Interviewer: This site on the ImmA/IrrE family metallo-endopeptidase from Paenibacillus mixes aromatic and aliphatic side chains with polar groups along a set of strands and loops. How does a nanobody cover the greasy parts while giving the polar ones hydrogen-bond partners?

The target sequence is: MLSLYKCTPFEQWIEQICCSYRITRPEHLTIEYVSSRMNIWVYYQPFQSSHIDRGLGMYSINIDSRLSSEQQWEDFLHELCHVLRHSGNQFLMPESFLEWQEQDANSFVPYAAIPFFMLKRMELPPHQNDLIDLLTATFKVTRKLAKKRVEQIQRRILQGILDEEWRKQVAVMDHG

The starting nanobody is: EVQLVESGGGLVQAGGSLRLSCVASGITFSNSQRAWYRQPPGNERDWVATIMRGNTDYADSVKGRFTVSRDNAKNTLYLQMNSLEPEDTATYYCWDLYEGIWGQGTLVTVSS

Designer: Its framework residues Tyr37 and Trp47, with Trp95 of CDR3, gather around the target's Phe47, while CDR3 also makes backbone hydrogen bonds to the target's strands. All structures and outcomes here are computed predictions, with no binding measurements behind them. Numbering runs sequentially along each chain and follows no antibody scheme.

Interviewer: In CDR3, Glu99 rests against the target's Trp41, and its backbone hydrogen-bonds to Tyr43. What does E99A do?

Designer: It ranks better and becomes the running best. Ala99 keeps the backbone bond and gives up the Trp41 contact. The glutamate may cost more to strip of water than its packing repays.

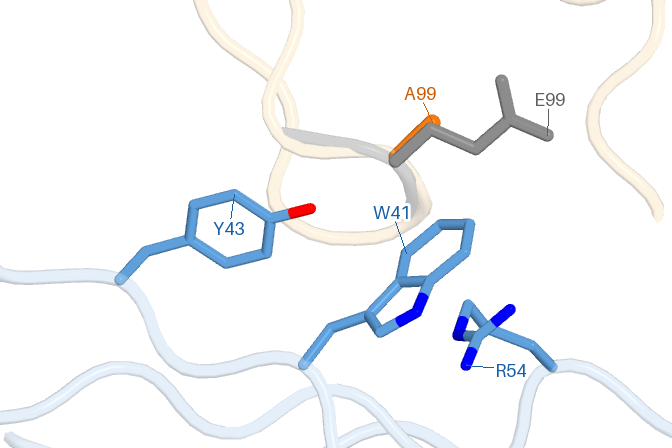
E99A is shown with the old side chain in gray, the new one in orange, and target residues Trp41, Tyr43 and Arg54 in blue. Only one of the repeated predictions is pictured each time, with dashes for its possible hydrogen bonds; the text goes by what most predictions agree on, which may be fewer bonds.

Interviewer: The binder's Tyr98 lies against the target's Arg54 and hydrogen-bonds to that residue's backbone, while its own backbone bonds to target Ser60. What about Y98N?

Designer: The calculation strongly disfavors it. Asn98 only grazes target Ile52 and Asp53, and the nanobody shifts. Binder Met52 and Asn55 pick up target Gln48, and binder Leu97 reaches Phe47, but binder Gln33 loses its contacts with Phe47, Gln48 and Asn62. The long aromatic side chain probably helps set the pose.

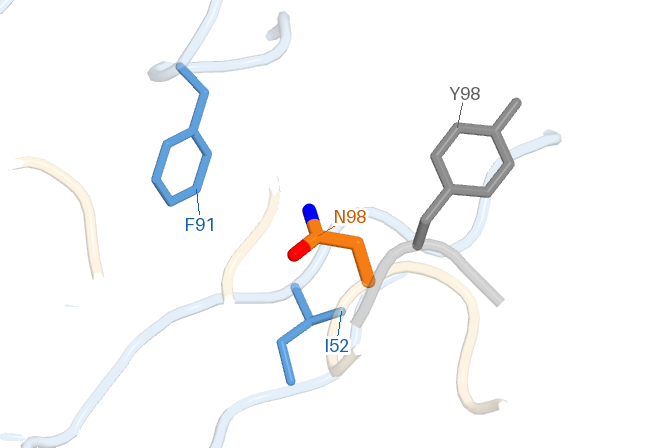
Y98N is shown near target Ile52 and Phe91, with the old binder laid onto the new pose.

Interviewer: Leu97 of CDR3 sits among the target's Tyr43, Ser50, His51, Ile52, Ser60 and Asn62. How does L97T fare?

Designer: It ranks far worse, and the nanobody has no reliable placement. Threonine is shorter, more polar and branched near the backbone, so it likely leaves that pocket underfilled.

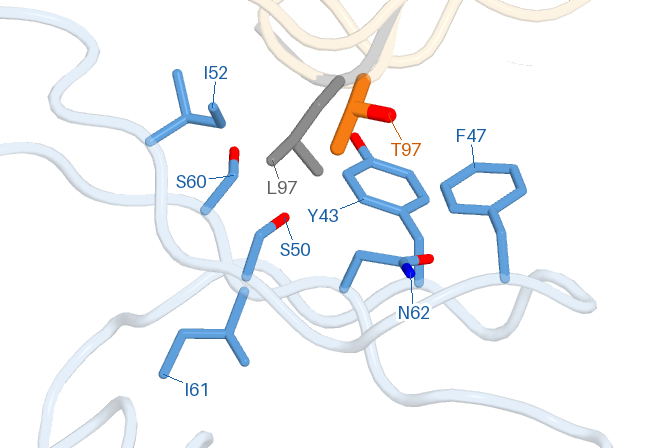
L97T is shown amid target residues including Tyr43, Ser50, Ile52 and Asn62.

Interviewer: In CDR2, Arg53 hydrogen-bonds to the target's Gln90 and leans on both Gln90 and Phe91. What happens with R53N?

Designer: The modelled interaction gets weaker. Asn53 still touches Phe91 but no longer Gln90, presumably for lack of reach. Elsewhere, binder Gln33 loses its bond to target Asn62, and binder Leu97 loses contact with target Ser50 and His51.

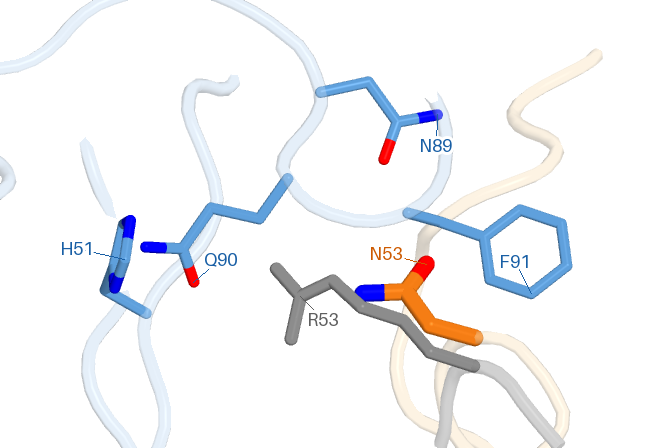
R53N is shown with target His51, Asn89, Gln90 and Phe91.

Interviewer: Back at the binder's Tyr98, the partner of target Arg54, what comes of Y98T?

Designer: It is predicted to diminish binding sharply. No dependable pose emerges. Threonine has a hydroxyl too, but probably holds it too close to the main chain to replace tyrosine's.

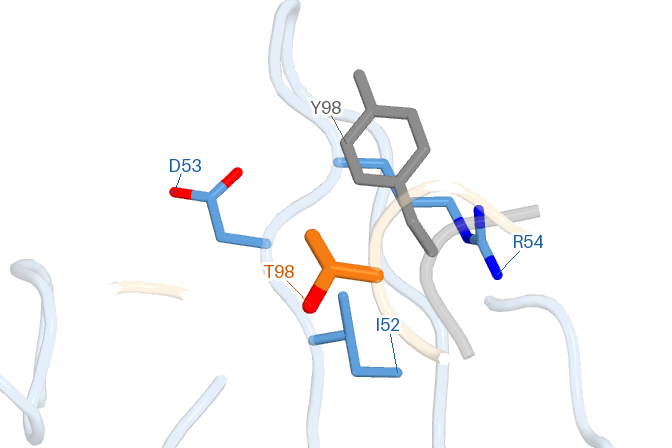
Y98T is shown beside target Ile52, Asp53 and Arg54.

Interviewer: Asn31 in CDR1 touches the target's Asn89. How does the N31V variant compare?

Designer: It ranks far worse than the running best. Val31 finds no lasting contact. Binder Arg53 gains a bond to the backbone of target Phe91, but binder Gln33 loses its bonds to target Gln48 and Asn62, and binder Met52 leaves target Ser50. A branched valine may reshape CDR1 and so displace Gln33.

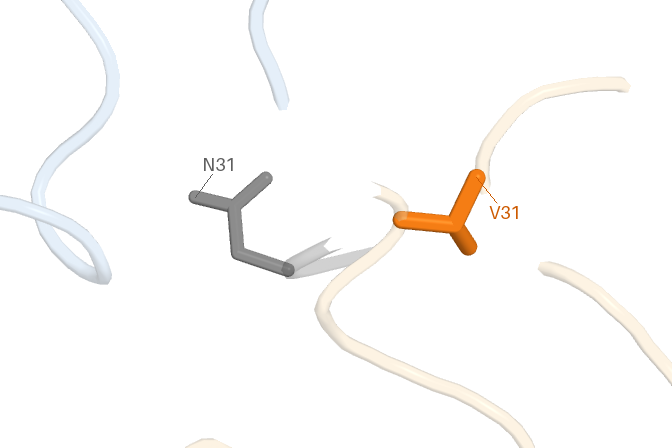
N31V is shown with the old binder laid onto the new pose and no target residue near enough to draw.

Interviewer: L97E puts a carboxylate where the binder's leucine meets target Tyr43, Ile52 and their polar neighbors. What is the result?

Designer: The modelled interaction gets much weaker, with no trustworthy arrangement of the pair. Burying a charge without an opposite charge to balance it is the likely cost.

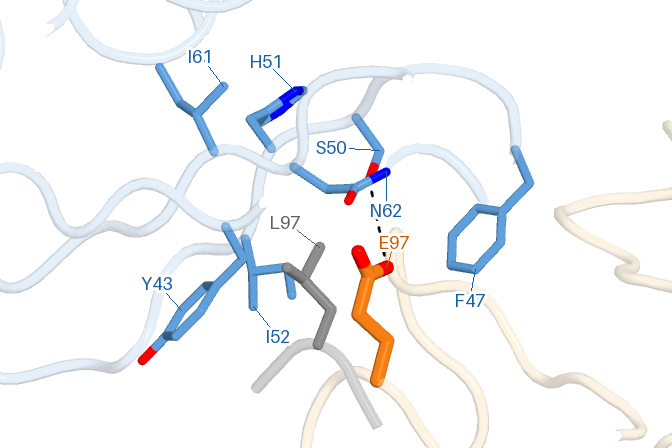
L97E is shown among target residues including Tyr43, His51, Ile52 and Asn62.

Interviewer: Thr50 in CDR2 lies against the target's Phe47. What does T50L give?

Designer: This mutation is heavily disfavored by the calculation. The pose is too uncertain to read contacts from. Leucine's forked end may fit badly among the binder residues around that ring.

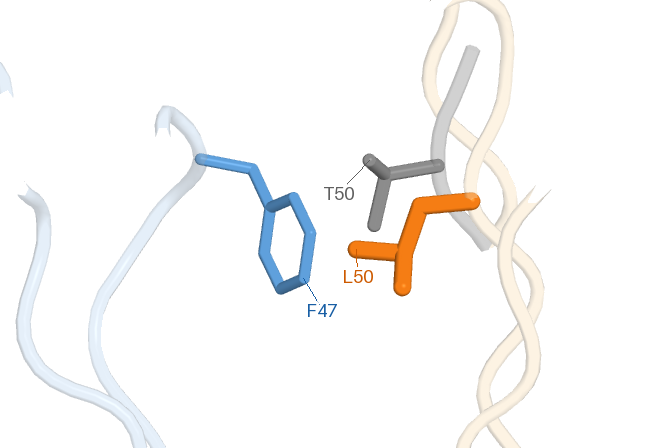
T50L is shown next to target Phe47.

Interviewer: And L97N, with a side chain near leucine's size in the pocket by target Tyr43 and Ile52?

Designer: Predicted binding diminishes greatly, and no clear docking position remains. Similar size seems insufficient when an amide replaces hydrocarbon, even with the target's serines and Asn62 close by.

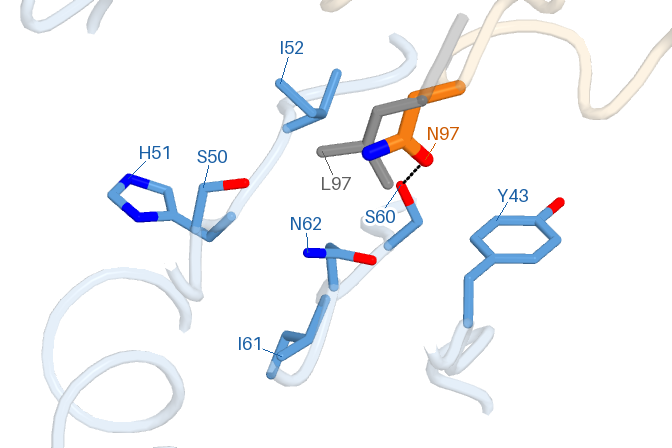
L97N is shown with target residues including Tyr43, Ser50, Ser60 and Asn62.

Interviewer: L97F offers that same pocket an aromatic ring in place of the binder's leucine. How does it rank?

Designer: Far worse, again without a credible pose. Phenylalanine is hydrophobic but larger and flatter, which suggests that the pocket selects for shape as well.

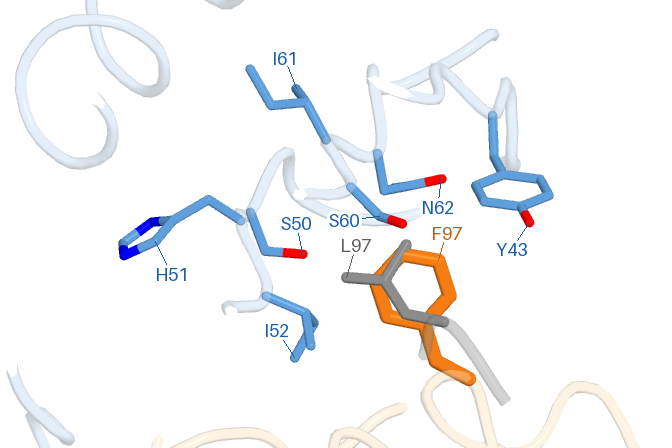
L97F is shown with target residues including Tyr43, His51, Ile52 and Ser60.

Interviewer: In the running best, Gln33 of CDR1 touches target Phe47 and Ser50, and hydrogen-bonds to Ser50, Asn62 and the backbone of Gln48. What about Q33H?

Designer: The calculation disfavors it by a wide margin and cannot place the nanobody with confidence. Histidine can donate and accept hydrogen bonds, but its ring probably cannot match the reach and geometry of glutamine's amide.

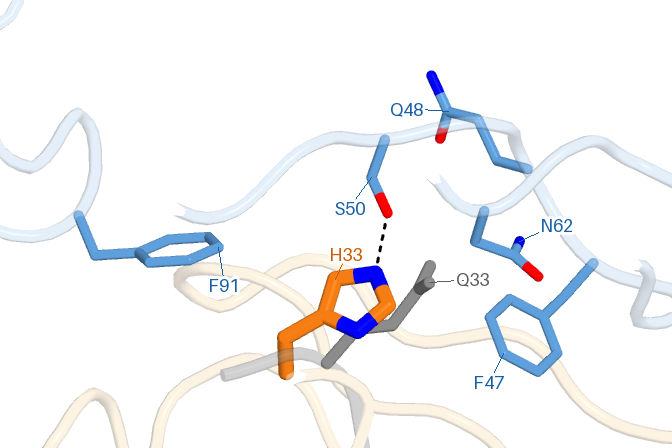
Q33H is shown with target Phe47, Gln48, Ser50, Asn62 and Phe91.

Interviewer: Met52 of CDR2 rests on the target's Ser50. What follows from M52S?

Designer: It is predicted to boost binding, and it joins E99A in the running best. Ser52 only brushes target Gln48 and Ser50. Binder Gln33 loses its bond to target Ser50, and binder Arg53 comes off target Phe91, so the contacts don't explain the gain. A small polar residue may simply suit this polar patch.

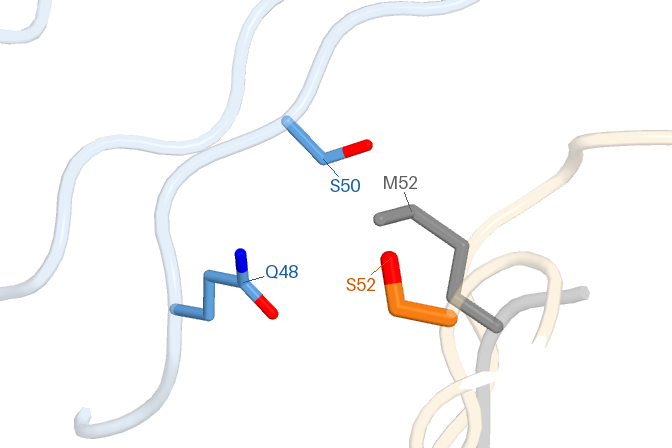
M52S is shown beside target Gln48 and Ser50.

Interviewer: On that background, Y98S replaces the binder's ring against target Arg54 with a small polar side chain. What happens?

Designer: The variant ranks far worse and has no well-defined pose. As with asparagine and threonine, serine likely lacks the length and flat surface to engage Arg54.

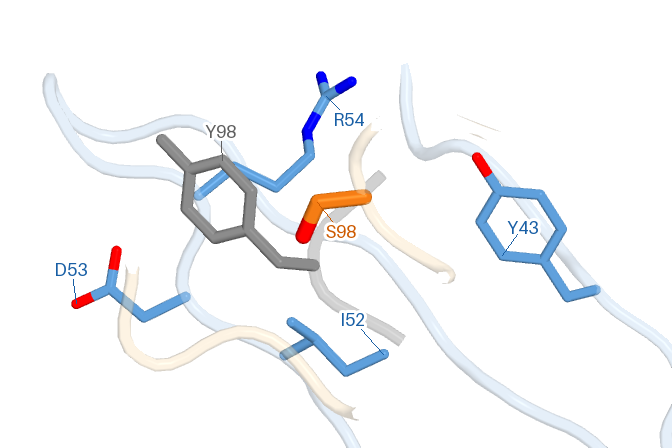
Y98S is shown with target Tyr43, Ile52, Asp53 and Arg54.

Interviewer: The binder's Thr50 still contacts target Phe47. How does T50M turn out?

Designer: The modelled interaction gets stronger, so the running best is now E99A+M52S+T50M. Met50 keeps the Phe47 contact and also reaches target Gln48. Its flexible, unbranched chain may thread into space that leucine cannot use. Leucine was assessed with Met52 still in the binder, though, so the comparison is imperfect.

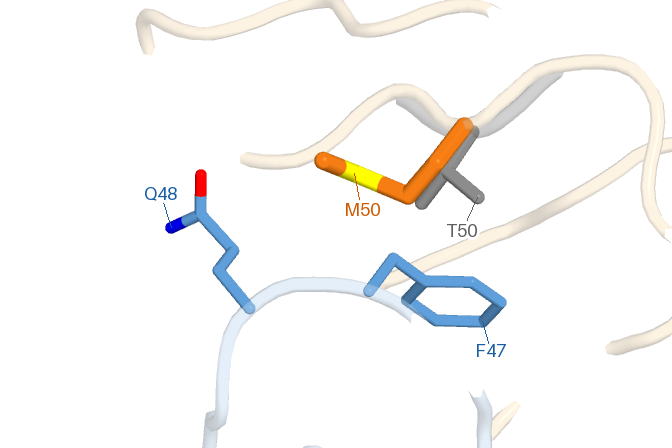
T50M is shown against target Phe47 and Gln48.

Interviewer: Ser32 in CDR1 touches the target's Ile52. What is the effect of S32R?

Designer: It is strongly disfavored by the calculation. Arg32 still touches Ile52, so the contacts give no clear reason. A bulky charged group beside a hydrophobic side chain may be costly.

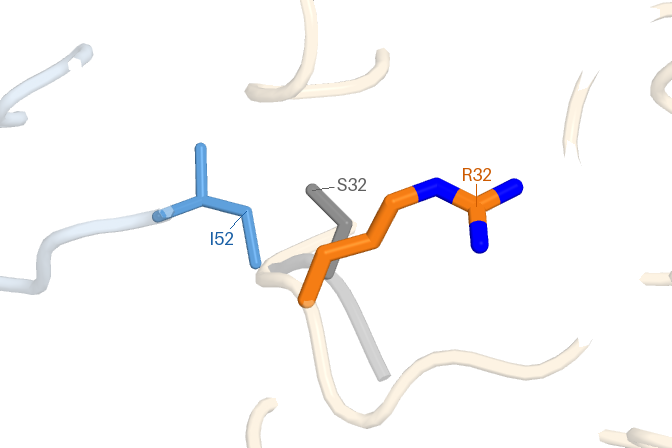
S32R is shown next to target Ile52.

Interviewer: Which design is best overall?

Designer: The one carrying E99A+M52S+T50M. It ranks far better than the start, although its interface is predicted with only moderate confidence.

Its sequence is: EVQLVESGGGLVQAGGSLRLSCVASGITFSNSQRAWYRQPPGNERDWVAMISRGNTDYADSVKGRFTVSRDNAKNTLYLQMNSLEPEDTATYYCWDLYAGIWGQGTLVTVSS

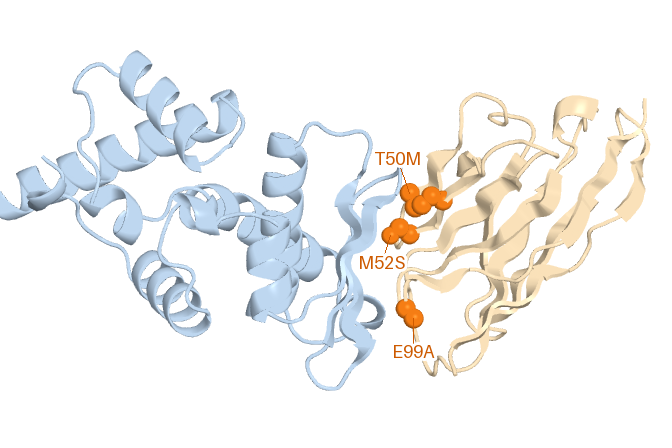
The whole final complex is shown with the target in pale blue, the binder in pale orange, and the side chains changed by E99A+M52S+T50M as orange spheres.

Interviewer: What does this target want from a binder?

Designer: The predictions favor a CDR3 with leucine at 97, in the pocket by target Tyr43 and Ile52, and tyrosine at 98, against target Arg54. Backbone hydrogen bonds run from binder positions 98 and 99 to target Ser60 and Tyr43, and alanine is preferred to glutamate at 99.

They also favor enclosing target Phe47, with a flexible methionine at binder position 50. The binder's Ala35, Tyr37, Trp47 and Trp95 surround that ring too, though no variant tests them. Binder Gln33 supplies the polar link to target Asn62 and the Gln48 backbone. At the binder's margins, serine is preferred at 32 and 52. Asn31 and Arg53 outrank their replacements, although neither is among the final design's main contacts.

The calculation disfavors polar, charged or aromatic replacements for Leu97, short polar residues at 98, histidine at 33, leucine at 50, valine at 31, arginine at 32 and, less severely, asparagine at 53.